Mutating an antibody Fv against a Bacteroidota RecQ helicase

A tyrosine set among acidic residues marks this site on the ATP-dependent DNA helicase RecQ from Bacteroidota. The binder is an antibody Fv. Every structure and every effect on binding described here comes from computation, not experiment.

Target, possibly a single domain: MSKKNEIEKVDEFIMKSVVNKSGLKVFIIQNIDKKIPLETIAKMKNIDMVDLLQEMETIVSSGTKLNLDYCINDYVDEYDQGDMYDYFDNSESGDLQEAYDLLKENNISHEQFRLMRIKYMSDFAN

Starting design: VH: EVQLVESGGGLVQPGGSLRLSCAASGFHIYPHDIHWVRQAPGKGLEWVASIWVNNGNTYYADSVKGRFTISADTSKNTAYLQMNSLRAEDTAVYYCARIQPRPKGLLVGFYWGQGTLVTVSS VL: DIQMTQSPSSLSASVGDRVTITCRASQSIGNDLAWYQQKPGKAPKLLIYSASILESGVPSRFSGSRSGTDFTLTISSLQPEDFATYYCQQLYDSKDGRVTFGQGTKVEIK

A model of the two together, with the target as the first chain:
Amino acid sequence: MSKKNEIEKVDEFIMKSVVNKSGLKVFIIQNIDKKIPLETIAKMKNIDMVDLLQEMETIVSSGTKLNLDYCINDYVDEYDQGDMYDYFDNSESGDLQEAYDLLKENNISHEQFRLMRIKYMSDFAN
Amino acid sequence: EVQLVESGGGLVQPGGSLRLSCAASGFHIYPHDIHWVRQAPGKGLEWVASIWVNNGNTYYADSVKGRFTISADTSKNTAYLQMNSLRAEDTAVYYCARIQPRPKGLLVGFYWGQGTLVTVSS
Amino acid sequence: DIQMTQSPSSLSASVGDRVTITCRASQSIGNDLAWYQQKPGKAPKLLIYSASILESGVPSRFSGSRSGTDFTLTISSLQPEDFATYYCQQLYDSKDGRVTFGQGTKVEIK
């Protein structure tokens, strides 16, 4: 059990190291366009959700849109979506302390916030 | 500054139609809730309809179901109330509203618009 | 549906009186209740949220409390500017679109 898990971790690392960065981004874009669940996309490329979110953030930061409407409600409830979009709409500098306080007060995970920021950037960024 | 501005009220005959608009500024209506609340002259507040823009779910009071349709256009940052088959009892000031941000996850209350008057009279 | 039963429907009181207004919910709603003041020709103004938290800028003579499904708005010393109609609002099932108001209480100054 323990050795199998360690072997799977090494195999996962090797696959991630071989994957072409531009090919990975194209794969992510295409599978999101096909409305494939995010966990499935991560599993298909043998990366974890943190790595997937990092690549998605890079994609939207470069100006490419990711349509996350199909899945966002599975990750973030409607009240938290509203509160985070209020923060994004009203934060002049992206004040990190305001963001931290929002996450702490509403028990929002870092991953939920990151996903919501990616969606906001895609919805309203150039 | 968060603002909601209603428009489209006026005088209409029974059986007629009217479309109200709720223009939002200071925030994006996605992913928020938008509500219509009406108040007949000398009467209390009556919830009419709601839309949750994040999922498109709509809800209606029994008194308007089948006659009124709430919708949102995120590209215009505006919600609408299409009112068909109007009756005299639909005469009211119509407010649009949304739930305020939640300090410490606590539900607060509404931001309110100023309201628009709809009069249904022959 | 959650019914909000507000009482009384109207009252008359003198300046300086202690005034209480009650709302009863037909089921448990936790603290998801707001109180509004409304003057003629104006939109409702938020006074109290989360059953007991005073909105910024609202005079401290206003207070809210909860006992189970019974909610109370208190004006400790009524002032002439407090002539208005008061409404409670539940927000407990707002995710299902429905927010419910009490029928209102008209406060008249003797």
């Amino acid at each position: 059990m323990s050795k199998k898990n360690e072997i799977e971790k090494v195999d996962e690392f090797i696959m991630k190291s071989v994957v072409n960065k531009s090919g990975l981004k194209v794969f992510i874009i295409q599978n999101i366009d096909k409305k494939i669940p995010l966990e499935t996309i991560a599993k298909m490329k043998n990366i974890d959700m943190v790595d997937l979110l990092q690549e998605m953030e890079t994609i939207v930061s470069s100006g490419t849109k990711l349509n996350l409407d199909y899945c966002i409600n599975d990750y973030v409830d409607e009240y938290d979506q509203g509160d985070m979009y209020d923060y994004f709409d009203n934060s002049e500098s992206g004040d990190l302390q305001e963001a931290y306080d929002l996450l702490k007060e509403n028990n929002i995970s870092h991953e939920q916030f990151r996903l919501m920021r990616i969606k906001y950037m895609s919805d309203f960024a150039n | 500054e968060v603002q909601l501005v209603e428009s489209g009220g006026g005088l209409v005959q029974p059986g007629g139609s009217l479309r109200l608009s709720c223009a939002a500024s200071g925030f994006h209506i996605y992913p928020h809730d938008i509500h219509w609340v009406r108040q007949a002259p000398g009467k209390g507040l009556e919830w009419v309809a709601s839309i949750w823009v994040n999922n498109g779910n709509t809800y209606y009071a029994d008194s308007v179901k089948g006659r009124f349709t709430i919708s949102a256009d995120t590209s215009k940052n505006t919600a609408y109330l299409q009112m068909n088959s109007l009756r005299a009892e639909d005469t009211a000031v119509y407010y649009c509203a949304r739930i305020q941000p939640r300090p410490k996850g606590l539900l607060v209350g509404f931001y309110w618009g100023q309201g628009t008057l709809v009069t249904v009279s022959s | 549906d959650i019914q909000m039963t507000q009482s009384p429907s109207s009252l008359s009181a003198s300046v300086g009186d202690r005034v209480t207004i009650t709302c009863r919910a037909s089921q448990s709603i936790g603290n998801d209740l707001a109180w509004y003041q409304q003057k003629p020709g104006k939109a409702p103004k938020l006074l109290i949220y989360s059953a007991s938290i005073l909105e910024s800028g609202v005079p401290s003579r206003f207070s809210g409390s909860r006992s189970g499904t019974d909610f109370t708005l208190t004006i400790s010393s009524l002032q002439p500017e407090d002539f208005a109609t008061y409404y409670c609002q539940q927000l407990y099932d707002s995710k299902d679109g429905r927010v419910t108001f009490g029928q209102g209480t008209k406060v008249e100054i003797k």

Numbering is sequential along each chain, not by an antibody scheme. Binder residues carry VH or VL, and all others belong to the target.

The tyrosine is Y79, on a mostly helical surface. At the start it touches VH W52, VH R102, VH L107, VL S94 and VL K95. CDR-H1 lies along the stretch from Q81 to D89, while CDR-H3 arginines pair with D80, D83 and D86. Each round mutates the working design, the best so far, and is compared with it.

Round 1. Per the run, VH K104G appears to compromise binding severely. The CDR-H3 lysine lies against E105, whereas glycine only grazes E105 and N106. Farther off, VH N54 loses a hydrogen bond to N73. Removing the side chain probably costs both contact surface and a positive charge near the glutamate. The lysine stays.

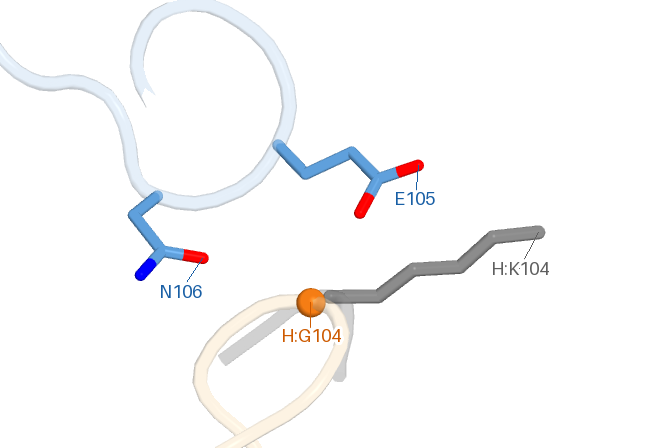
VH K104G beside E105 and N106, with the old side chain in gray, the new residue in orange and target residues in blue. Here and below, any dashes link polar atoms that lie close in one sampled model; a bond that most other predictions lack is treated as absent in the text.

Round 2. The predicted grip of the VH N54Y variant neither tightens nor loosens appreciably. In CDR-H2, the asparagine hydrogen-bonds to N73 through backbone and side chain. Tyrosine gives up those bonds and rests against N73, E78 and Q81, while VH R102 adds contact with D83. Broader packing seems to offset the lost polar bonds, and the working design keeps asparagine.

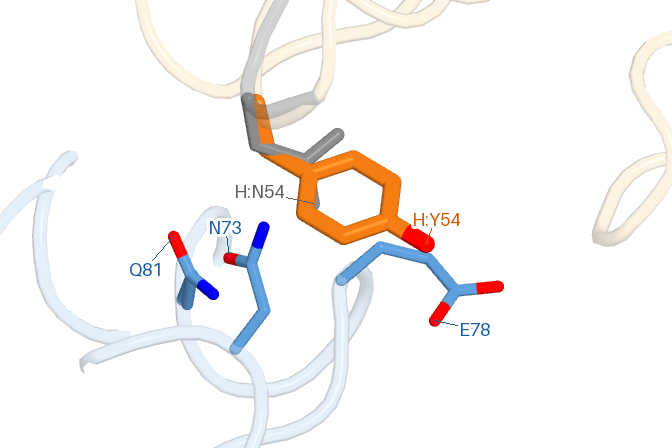
VH N54Y with N73, E78 and Q81.

Round 3. Due to VH Y30H, the modelled interaction is badly undermined. The CDR-H1 tyrosine sits against Y85 and K119, but the histidine variant yields no reliable bound structure, so its contacts are unknown. A smaller, more polar ring may be unable to span those neighbors. The mutation is dropped.

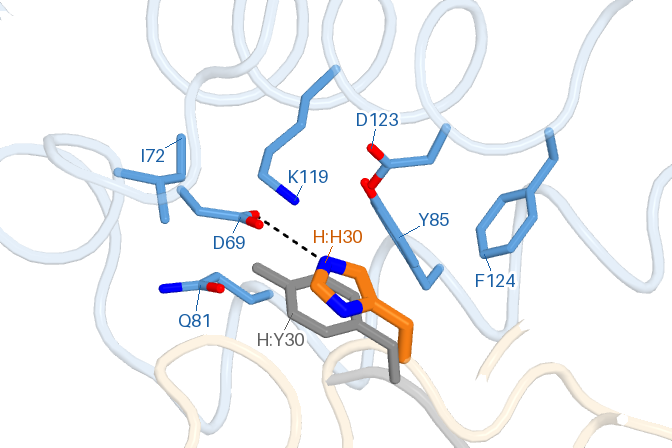
VH Y30H amid target residues including Y85, K119 and F124.

Round 4. Introduce VH H28P with VL L91F and what you get is a steep decline in predicted binding. The CDR-H1 histidine hydrogen-bonds to D89 through backbone and side chain and also touches F124; the CDR-L3 leucine merely brushes Y79. The variant cannot be placed on the target with confidence. Proline lacks both a backbone NH and a polar side chain, a plausible cause, but the phenylalanine may contribute too. Neither is kept.

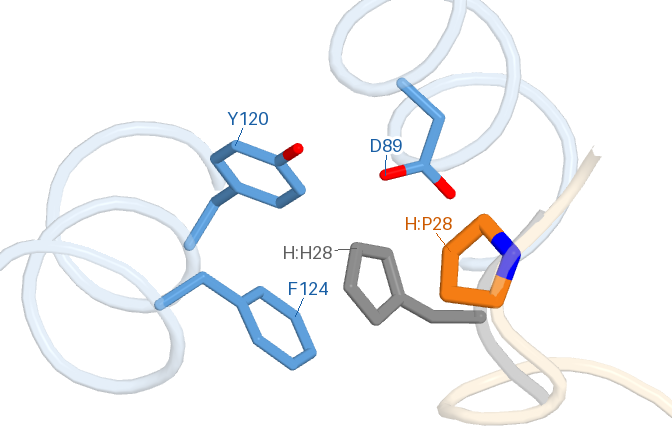
VH H28P near D89, Y120 and F124, with the variant laid onto the earlier design's pose.

Round 5. With VH Q100R, the binder is expected to bind more tightly. Neither glutamine nor arginine at this CDR-H3 position holds a lasting contact with the target, though nearby VH R102 now also presses against D83. Direct contacts therefore explain little. Added positive charge may suit the acidic surface, or the loop may settle differently. This variant becomes the working design.

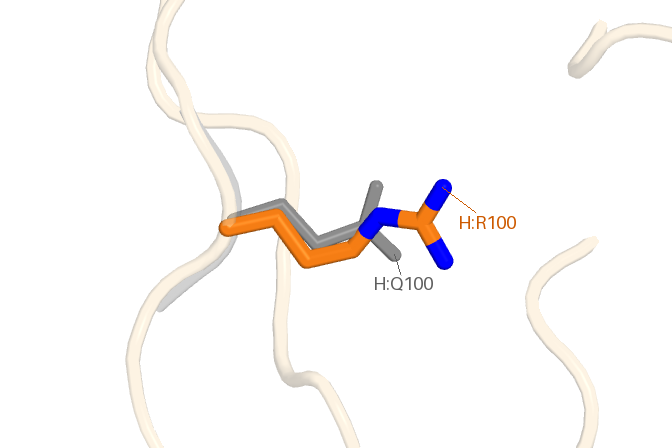
VH Q100R, with no target residue close enough to be drawn.

Round 6. Per the run, VH K104R appears to be neutral for binding. Arginine lies along E105 just as lysine does. Taken with round 1, this suggests that the position needs a long, positive side chain and accepts either one, although length and charge are not tested separately. Lysine remains.

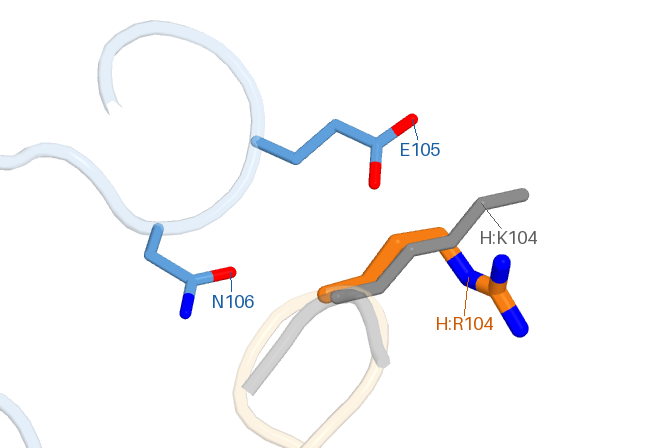
VH K104R next to E105 and N106.

Round 7. The computed grip of the variant carrying VH R98I and VL L91F loosens sharply. The CDR-H3 arginine forms a salt bridge with D86, which isoleucine cannot make, and the VL leucine has only a glancing contact with Y79. No trustworthy arrangement emerges for the variant. Losing the charge pair is a reasonable explanation, but VL L91F is also present in round 4 and is not tested alone, so the blame cannot be assigned. Both are discarded.

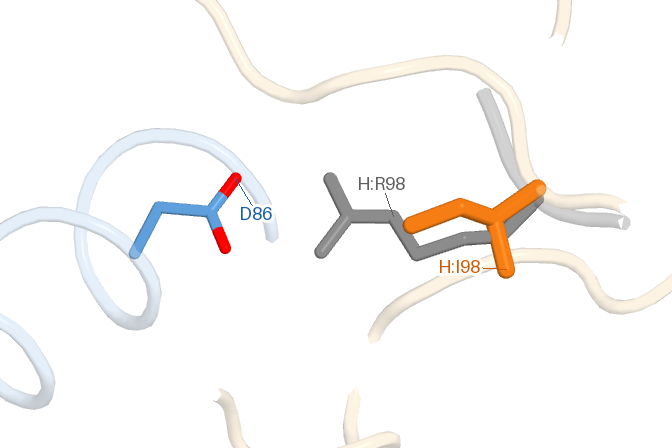
VH R98I near D86, with the variant superimposed on the earlier design's pose.

Round 8. Due to VH H28R and VH P31A together, the predicted interaction is greatly undermined. Arginine still touches D89 and F124 but replaces the histidine's hydrogen bonds with a salt bridge to D89. Alanine retains only Y85 from the proline's contacts with Q81, G82 and Y85.

The changes spread: VH Y30 leaves K119 and bonds to D69, VH N54 trades a hydrogen bond to N73 for one to Q81, VH I99 meets Y79, and VH R102 loses its packing against D83. The new salt bridge apparently cannot make up for a disturbed CDR-H1 fit. The pair is set aside.

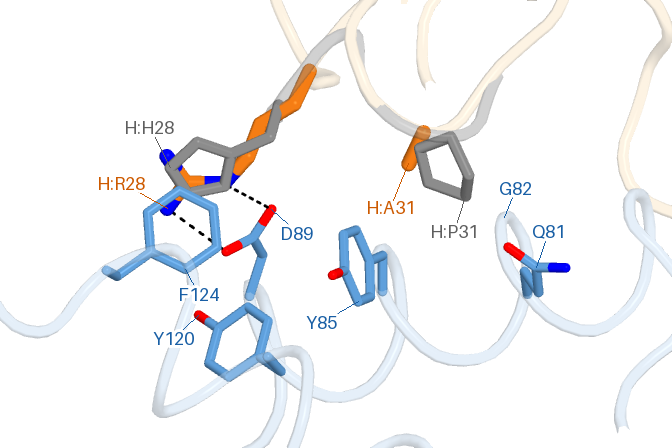
VH H28R and VH P31A with Q81, G82, Y85, D89, Y120 and F124.

Round 9. Introduce VH G26R with VH P103K and what you get is an improvement in modelled binding. Neither original residue engages the target steadily. The new CDR-H1 arginine just reaches D89 and N90, and the CDR-H3 lysine stays clear. Around it, VH P101 gains contact with D86, and VH R102 touches and hydrogen-bonds to N106 as the VH G105 backbone lets go of that residue. Extra positive charge or a rearranged CDR-H3 could account for the gain, and neither mutation can be credited alone. Both enter the working design.

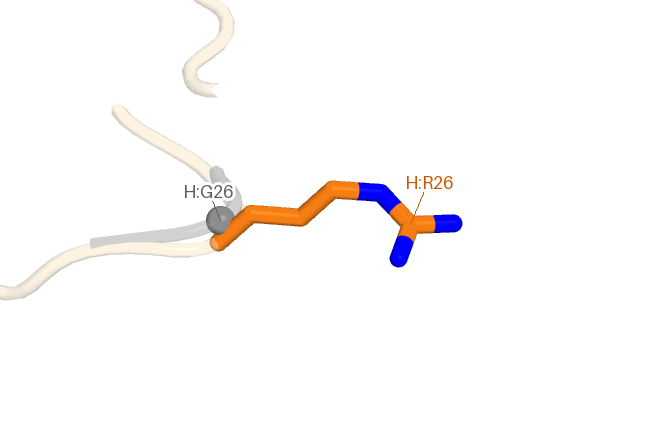
VH G26R, with no target residue near enough to be shown.

Round 10. With VH I99L, the binder is expected to hold the target more tightly. Isoleucine at this CDR-H3 position scarcely reaches Y79, whereas leucine packs against it. The two are equal in size and similarly hydrophobic, so the benefit probably comes from shape: leucine branches farther from the backbone, bringing its bulk toward the tyrosine. The mutation is carried forward.

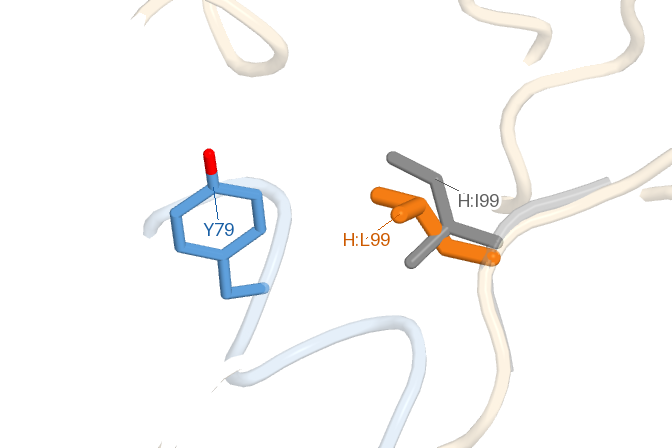
VH I99L beside Y79.

Round 11. Per the run, VH N55R with VL S94F appears to compromise binding heavily. In CDR-H2, the asparagine only skims N73, while arginine lies against N73 and E78 and forms a salt bridge with E78. In CDR-L3, phenylalanine swaps the serine's hydrogen bond to Y79 for nonpolar contact. VH N54 also loses its backbone bond to N73, and VH Y30 gains a hydrogen bond to K119. The lost bonds or the added bulk may outweigh the gains, but the mutations cannot be separated. Neither is retained.

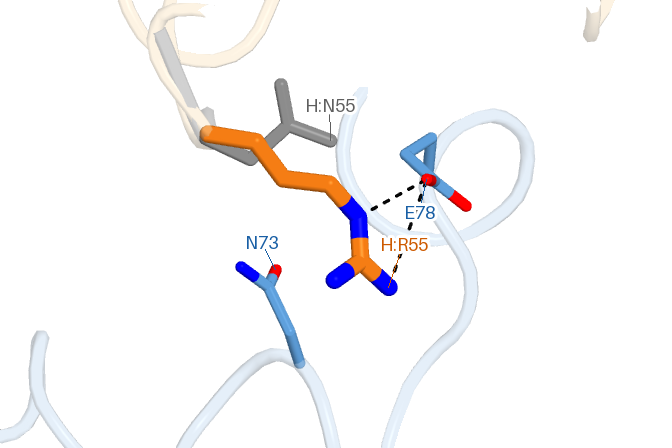
VH N55R with N73 and E78.

Round 12. The predicted grip of the VH N55L variant loosens. Leucine makes fuller contact with N73 than asparagine does, but neighboring VH N54 exchanges a hydrogen bond to N73 for one to Q81. As in round 11, a larger residue here accompanies a disturbed VH N54. Leucine may nudge the loop while offering polar N73 no bond in return. Asparagine stays.

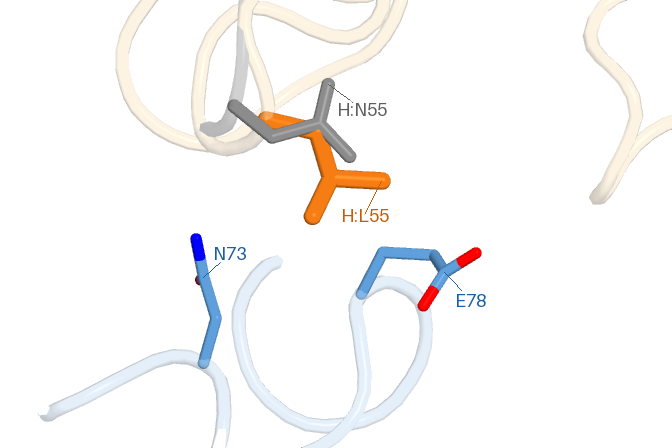
VH N55L near N73 and E78.

Round 13. Due to VH P31N, the computed interaction is severely undermined. Proline fits against Q81, G82 and Y85, and with asparagine there is no dependable model of the complex. Because G82 has no side chain, the helix offers a shallow surface that plausibly suits a compact, rigid ring better than a flexible polar group. Proline is kept.

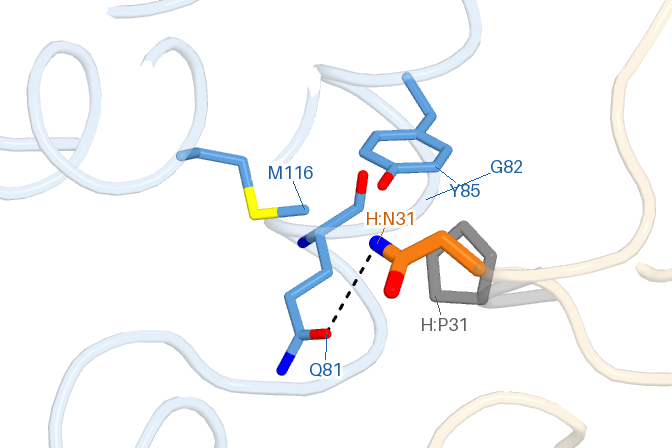
VH P31N with Q81, G82, Y85 and M116.

Round 14. Introduce VH P101Y and what you get is a large decline in expected binding. This CDR-H3 proline sits lightly by D83 and D86. Tyrosine reaches Y79, G82 and D83, and the VH K104 backbone gains a bond to N106. However, VH L99 and VH R102 both lose their packing against Y79, and VH N54 loses its backbone bond to N73. The bulky ring seems to displace better contacts, and the mutation is not adopted.

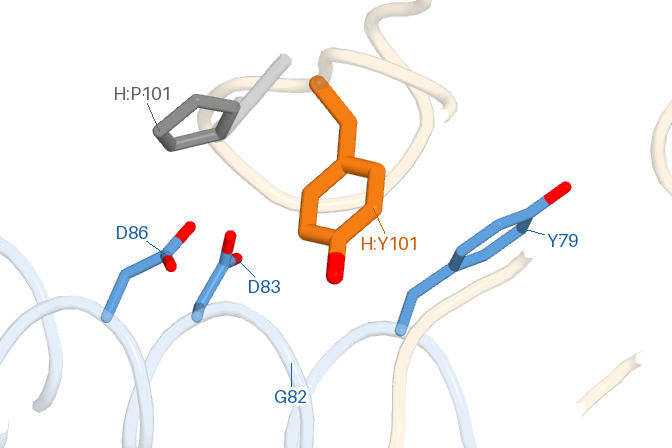
VH P101Y among Y79, G82, D83 and D86.

Round 15. With VH P31A alone, the binder is expected to bind less tightly. Alanine keeps contact with Q81 and Y85 and replaces the packing against G82 with a backbone-to-backbone hydrogen bond. VH N54 releases N73 and bonds to Q81. The penalty is milder than with asparagine, consistent with a preference for small, nonpolar residues and especially for proline's rigidity. It also suggests that alanine contributes to the loss in round 8, though on a different background. Proline remains.

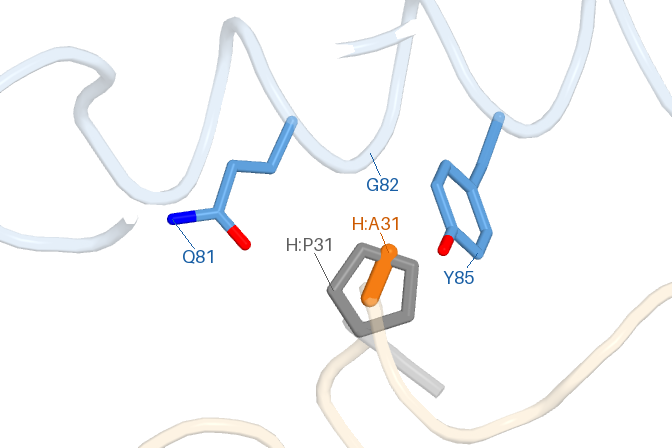
VH P31A against Q81, G82 and Y85.

The best design is the one from round 10, carrying VH G26R, VH I99L, VH Q100R and VH P103K. It is predicted to bind far better than the starting design, with a confidently modelled interface.

Final design: VH: EVQLVESGGGLVQPGGSLRLSCAASRFHIYPHDIHWVRQAPGKGLEWVASIWVNNGNTYYADSVKGRFTISADTSKNTAYLQMNSLRAEDTAVYYCARLRPRKKGLLVGFYWGQGTLVTVSS VL: DIQMTQSPSSLSASVGDRVTITCRASQSIGNDLAWYQQKPGKAPKLLIYSASILESGVPSRFSGSRSGTDFTLTISSLQPEDFATYYCQQLYDSKDGRVTFGQGTKVEIK

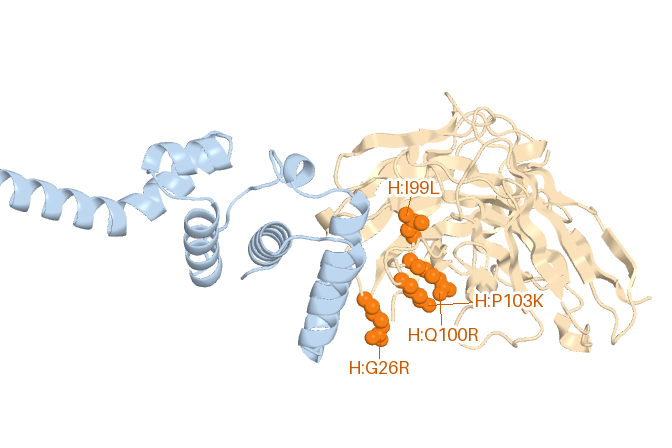
The whole final complex, with the target in pale blue, the binder in pale orange and side chains that differ from the start as orange spheres.

For this target, the predictions favor a closely fitted enclosure around Y79: leucine at VH 99, alongside VH W52, VH R102, VH L107 and hydrogen bonds from VL S94 and VL K95. The acidic residues are met by long, positive side chains, with VH R98 at D86, VH R102 at D80 and D83, VL K95 at D77, and lysine or arginine at VH 104 beside E105. Additional positive charge at the margins accompanies predicted gains, even with little direct contact.

In CDR-H1, the predictions favor tyrosine at VH 30 against Y85 and K119, and proline at VH 31 over G82. VH H28 and VH H32 supply hydrogen bonds to D89 and D86. Near N73, VH 54 accepts asparagine or tyrosine, while VH 55 does best with its original asparagine.

The models argue against shrinking VH 30 or VH 104, replacing the VH 31 proline, and adding bulk at VH 55 or VH 101. Substitutions at VH 28, VH 98, VL 91 and VL 94 fare poorly too, but are seen only in pairs. A new salt bridge or a broader contact is no assurance of a predicted gain when neighboring residues lose their hold.